# Side-chain swaps in a minibinder against a response regulator receiver protein

The target was a response regulator receiver protein from Sphingobacteriaceae.

Target sequence: MKTQILIVDDDLSILKLLNFILSKDYDLVVKNSGLEALSWLEEGNDPGLVISDLQMPYIDGLTFVRNLKISGFYKDTPIIVLSGADNLNELVAEMPFTINAHLKKPFNPAALKTAITQVLNIYDSTEYTN

Starting binder sequence: PTAKEIFRERVLAWLEENPEFAESLKEYLDDFIAFGNILVEEVLRMRGIEVEKASEYEYNRLYQEYLEVVLDVLEEIEEANQ

Modelled complex:
Amino acid sequence: MKTQILIVDDDLSILKLLNFILSKDYDLVVKNSGLEALSWLEEGNDPGLVISDLQMPYIDGLTFVRNLKISGFYKDTPIIVLSGADNLNELVAEMPFTINAHLKKPFNPAALKTAITQVLNIYDSTEYTN
Amino acid sequence: PTAKEIFRERVLAWLEENPEFAESLKEYLDDFIAFGNILVEEVLRMRGIEVEKASEYEYNRLYQEYLEVVLDVLEEIEEANQ
């Protein structure tokens, strides 16, 4: 059973590229807004990882990630931020919560795949990374 | 020529020599990824840029253009086969 990754980004080109890069190894759920991502989660879905942009309309990515982190159910769900913000390191450092990794856009596919495997804690899951 | 024109020419030639890559995309994804690194480095060298001195942004922007070309080409092949 592939790990399910929820990807939230309002840039359809990025969603298409991520689906291309990651769908061999992961079960992807792609949402183009924070609202659609929250609605999907409220249906009782439990992804193994969330990859989120920070710059989205309506509910920005910082608000989306904060909602997950204060949730009793999702607060331990791993989160990677993928953002084009020039000040991404500063934005992450100022967050009142911890995220598991962050990468800048444009991204390197190998670096993204490595970040995902590291965040999923491959050492604890040597018997369940099939 | 533009980076995308170079990528397209090279991807089309590569798929002609390896037609199975277009028929079983998920099986050969790693080969597409590895080929992208080769082509981006080639474009950088054609522009007189040492690969080690290229910025991460510049490298990754070219890589994204390569992937866009791959997706366009694969879509065209699929449409031609319908």

All structures were computer models, and every effect on binding was predicted from them rather than measured.

## Trial 1: D30Q

D30, in the binder's third helix, formed a salt bridge with target K113. Predicted binding with D30Q worsened sharply, and the starting sequence remained the working design. The variant could not be placed reliably on the target, so its contacts offered no explanation. Losing the charge may have mattered in this sequence background.

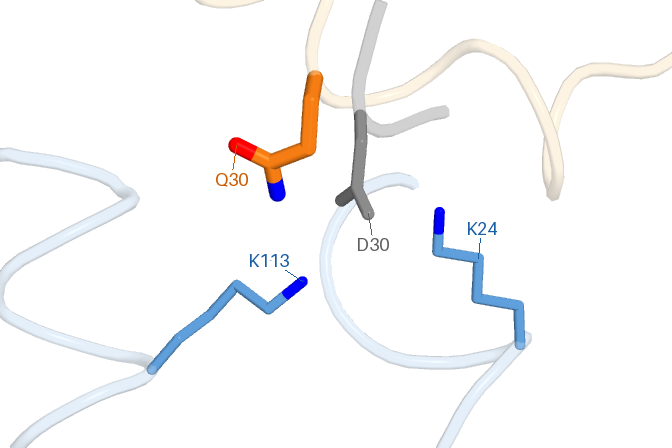
D30Q with target K24 and K113, showing the old side chain in gray, the new one in orange and target residues in blue. These views use one predicted model apiece and draw its polar contacts as dashes; the text follows the consensus of the predictions, so the two can differ.

## Trial 2: L67M

Binder L67, in helix 4, lay against target F20 and I21. The L67M variant's predicted grip was looser than before, and leucine stayed. No dependable binding geometry emerged. Branched leucine may have fitted this hydrophobic patch better than the longer, more flexible methionine.

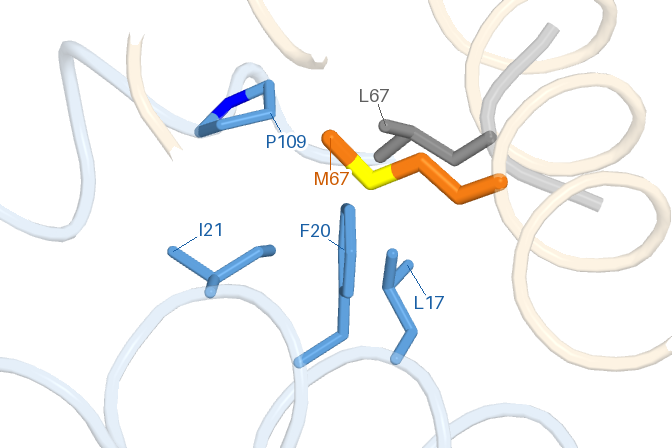
L67M with target L17, F20, I21 and P109.

## Trial 3: N60Q

Binder N60, in helix 4, hydrogen-bonded to the backbone of target P106 and nestled against the loop formed by P106, F107 and N108. The binder with N60Q was predicted to fall far short of the working design and was dropped. Its position on the target was uncertain. Glutamine retained the amide but added a methylene, perhaps too much length so near the loop.

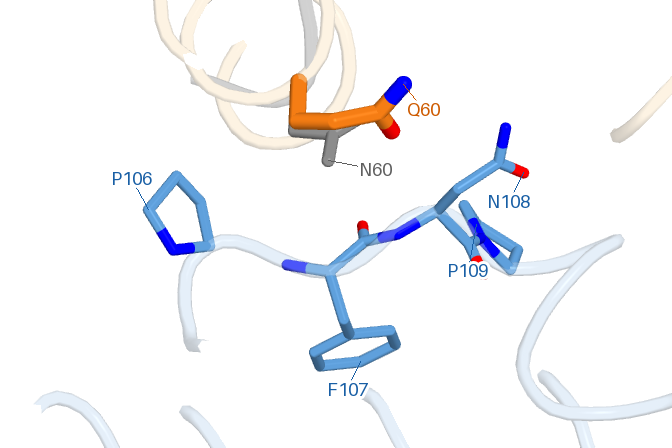
N60Q beside target P106, F107, N108 and P109.

## Trial 4: L25P

L25, in a binder loop, rested on target F20. After L25P, the binder was predicted to hold on far more tightly, and this became the working design.

Proline itself only grazed target F20, but binder F32 and L74 now met that ring, and binder I33 reached target P109. The salt bridge from binder D30 to target K113 disappeared. Proline restricts the backbone, so it may have shaped the loop in a way that seated the helices better.

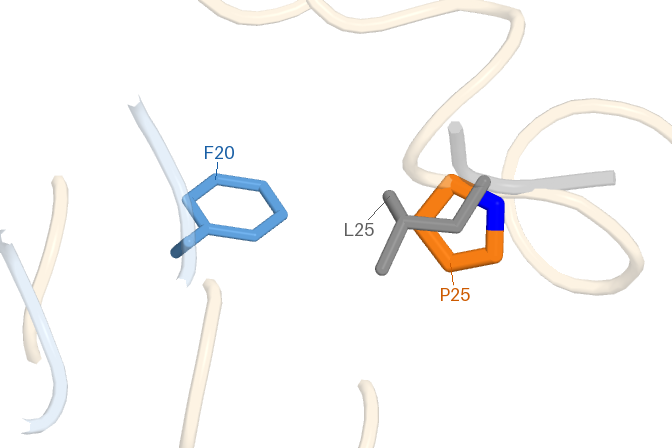
L25P beside target F20.

## Trial 5: L29P+E68F

Binder L29, in helix 3, touched target F20 and I21, while E68, in helix 4, only brushed target L17. Computed binding with L29P+E68F improved, and both swaps were carried forward.

P29 sat against target I21 and K24, and F68 covered target S13 and L17. Binder E27 gained a backbone hydrogen bond to target K24, and binder D30 recovered its salt bridge. Binder Q64 shifted from target L17 to P106, and binder L67 left target F20. Better cover for a hydrophobic surface or a repositioned helix 3 could have helped, but neither swap was tested alone.

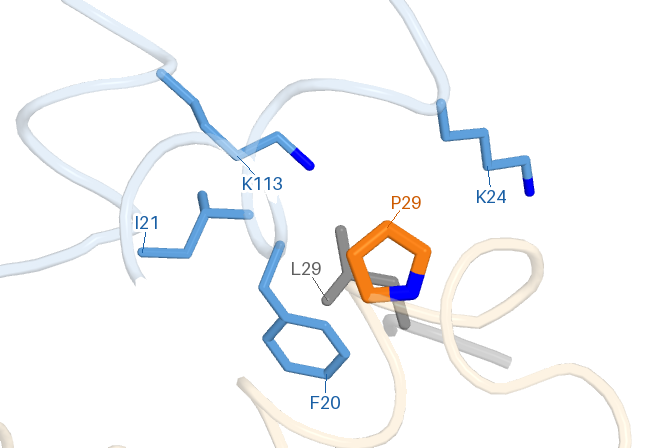
L29P with target F20, I21, K24 and K113.

## Trial 6: N60L

Binder N60 still lay along the target loop, hydrogen-bonded to its backbone at P106. The N60L variant's modelled grip was no tighter or looser than before, so asparagine stayed. Leucine lost the bond but kept the packing against target P106, F107 and N108. Set beside N60Q, though in a different background, this suggested that size mattered more than the amide.

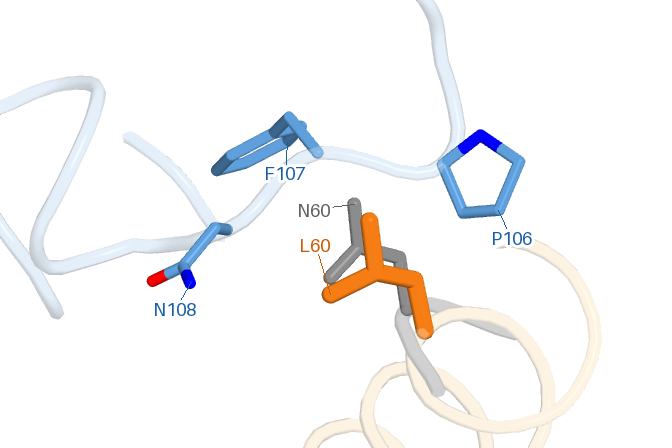
N60L with target P106, F107 and N108.

## Trial 7: I33W+F68Y

Binder I33, in helix 3, contacted target P109, and binder F68 lay over target S13 and L17. The binder with I33W+F68Y was predicted to underperform the working design by a wide margin, and neither swap was kept.

W33 met target F20 and I21 instead of P109, while Y68 kept phenylalanine's partners. Binder P29 lost target I21, and binder D30 lost its salt bridge. The bulky tryptophan may have displaced helix 3, although a cost from tyrosine's hydroxyl could not be excluded.

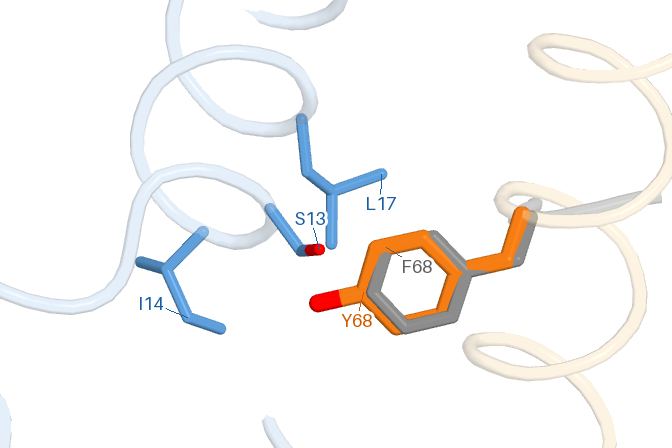
F68Y with target S13, I14 and L17.

## Trial 8: K26N

K26, in a binder loop, made only glancing contact with target N19, S23 and K24. After K26N, the binder was expected to hold on about as tightly as the working design, which stayed unchanged. Asparagine merely skimmed target F20 and K24, so probably neither side chain contributed much.

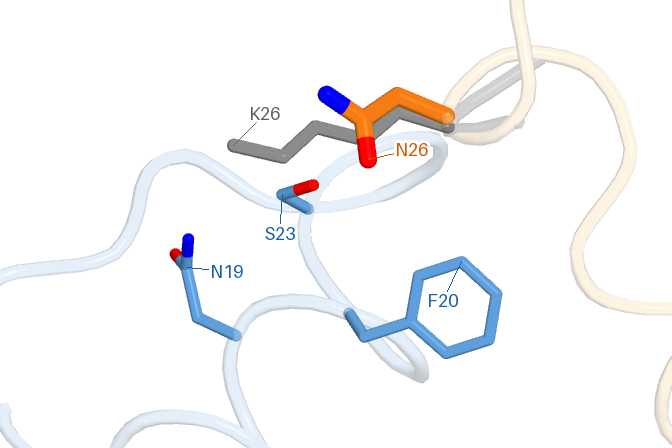
K26N with target N19, F20 and S23.

## Trial 9: Y63L

Binder Y63, in helix 4, leaned on target P109. Predicted binding with Y63L improved, and the swap joined the working design. Leucine kept that contact, and binder N60 gained a hydrogen bond to target N108. The smaller nonpolar side chain may have suited the proline ring while letting the helix settle against the target loop.

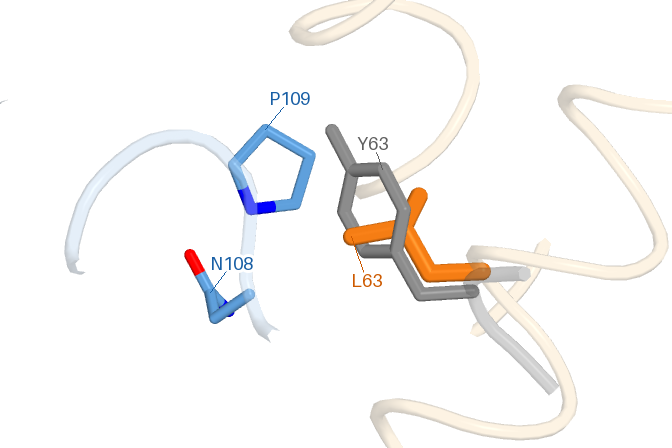
Y63L beside target N108 and P109.

## Trial 10: D30S+I33L

In binder helix 3, D30 paired with target K113 and I33 touched target P109. The D30S+I33L variant's computed grip was much as before, and the pair was not adopted. L33 preserved the contact with P109, while S30 scarcely reached K113. The salt bridge appeared dispensable in this background, unless leucine had offset its loss.

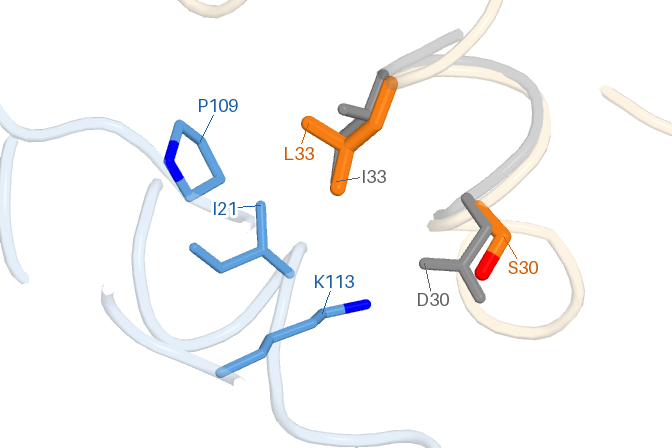
D30S+I33L with target I21, P109 and K113.

## Trial 11: K26Q

The binder's loop residue K26 now only brushed target K24. The binder with K26Q matched the working design in predicted binding, and lysine stayed. Glutamine made the same faint contact, suggesting that the positive charge did little here.

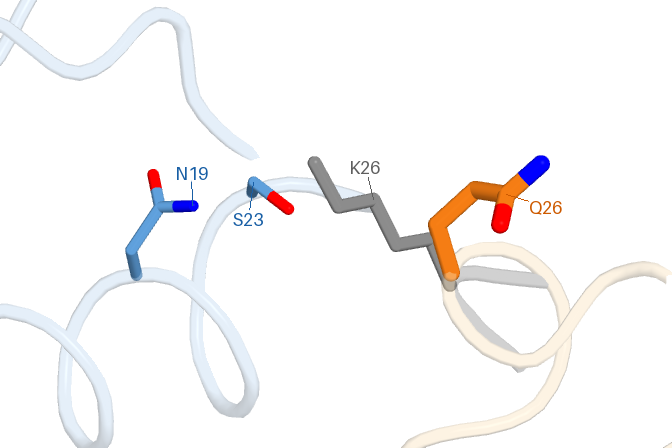
K26Q with target N19 and S23.

## Trial 12: L63Y+L71M

In binder helix 4, L63 met target P109, and L71 spanned target K16, L17 and F20. After L63Y+L71M, the binder was predicted to hold on far more loosely than the working design, so both leucines stayed.

Y63 still touched target P109, but binder N60 lost its hydrogen bond to target N108, reversing the gain in trial 9. M71 retained only target F20. Restoring tyrosine probably explained some of the decline, and methionine's narrower coverage may have added to it, though L71M was not tested alone.

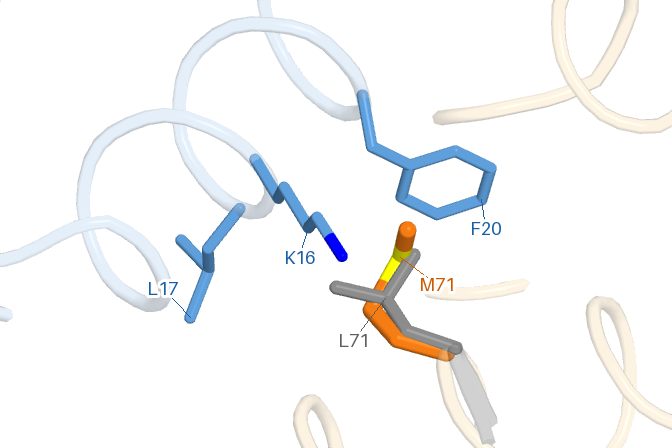
L71M with target K16, L17 and F20.

## Trial 13: F68M

Binder F68 covered target S13 and L17. Modelled binding with F68M held steady, and phenylalanine was retained. Methionine touched only S13 on the target. Binder L71 also lost target L17, but binder Q64 moved onto it from target P106, which may have compensated. An aromatic ring did not appear essential here.

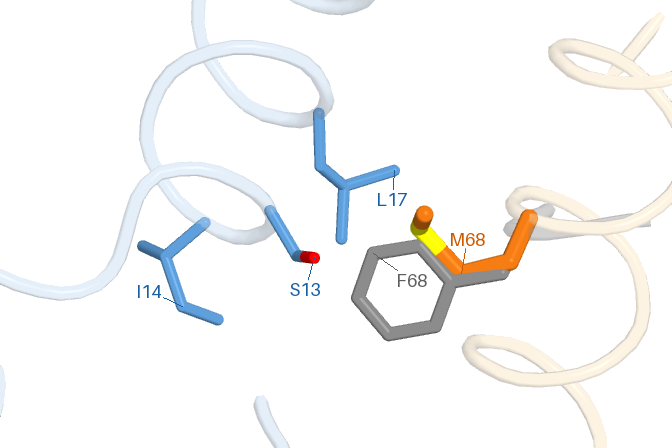
F68M with target S13, I14 and L17.

## Trial 14: K26W

Binder K26 lay at the fringe of the interface, just reaching target K24. The K26W variant's predicted grip was no tighter or looser than before, and the swap was set aside. Even tryptophan only grazed target F20 and K24, probably burying too little surface to matter.

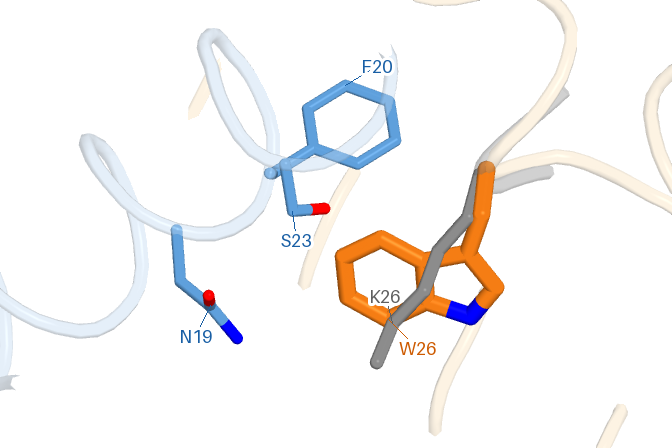
K26W with target N19, F20 and S23.

## Trial 15: K26E

This swap reversed the charge of binder K26, which lightly touched target K24. The binder with K26E was predicted to match the working design, and lysine again stayed. Glutamate formed no salt bridge with K24 and remained in marginal contact, consistent with a position largely indifferent to charge.

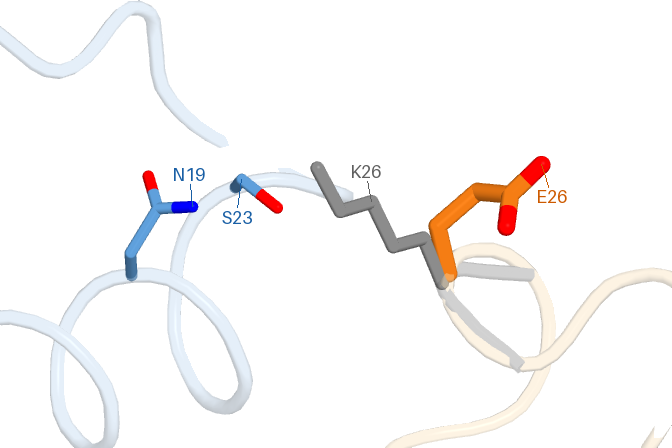
K26E with target N19 and S23.

## Trial 16: F21Y+E52P

Binder F21, in helix 2, and binder E52, in a loop, had no lasting contact with the target. After F21Y+E52P, the binder was expected to hold on about as tightly as the working design, and neither swap was kept. The new residues also made no steady contact, which probably explained the lack of effect.

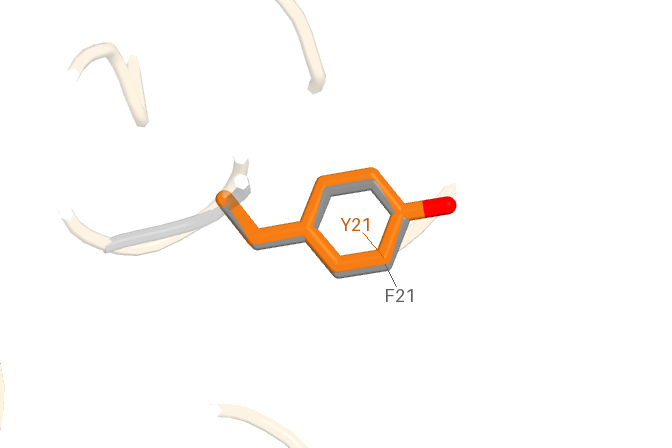
F21Y in the binder, with no target residue near enough to be drawn.

## The best design and what the target favored

The best design was the one from trial 9, carrying L25P+L29P+Y63L+E68F. Its predicted binding was far better than that of the starting binder, and its interface was modelled with confidence.

Final binder sequence: PTAKEIFRERVLAWLEENPEFAESPKEYPDDFIAFGNILVEEVLRMRGIEVEKASEYEYNRLLQEYLFVVLDVLEEIEEANQ

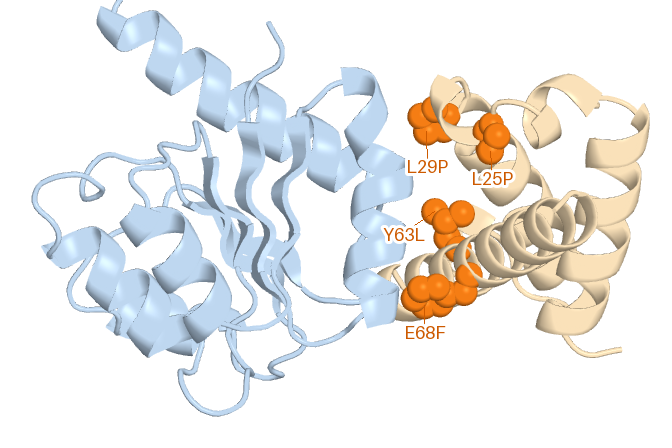
The whole final complex, with the target in pale blue, the binder in pale orange and the side chains that differ from the start as orange spheres.

The predictions favored broad nonpolar cover of the target helix bearing L17, F20 and I21. Binder F32, V70, L71 and L74 gathered on target F20, while binder L67, F68 and L71 covered target L17. Leucine was preferred to methionine at binder position 67, and possibly at 71, whereas 68 accepted phenylalanine or methionine. Proline was strongly favored at binder position 25, probably for its backbone shape. Binder P29 met target I21 and K24, but was tested only alongside E68F.

Around target P106 to P109, the predictions favored moderately sized binder side chains: asparagine or leucine at 60, leucine at 63, and isoleucine or probably leucine at 33, with Y57 and Q64 adding packing. The salt bridge from binder D30 to target K113 seemed to matter only in some backgrounds, and binder position 26 tolerated every residue tried.

The predictions argued against glutamine at binder positions 30 and 60, at least in the starting sequence, against tyrosine at 63, and against the pairs I33W+F68Y and L63Y+L71M.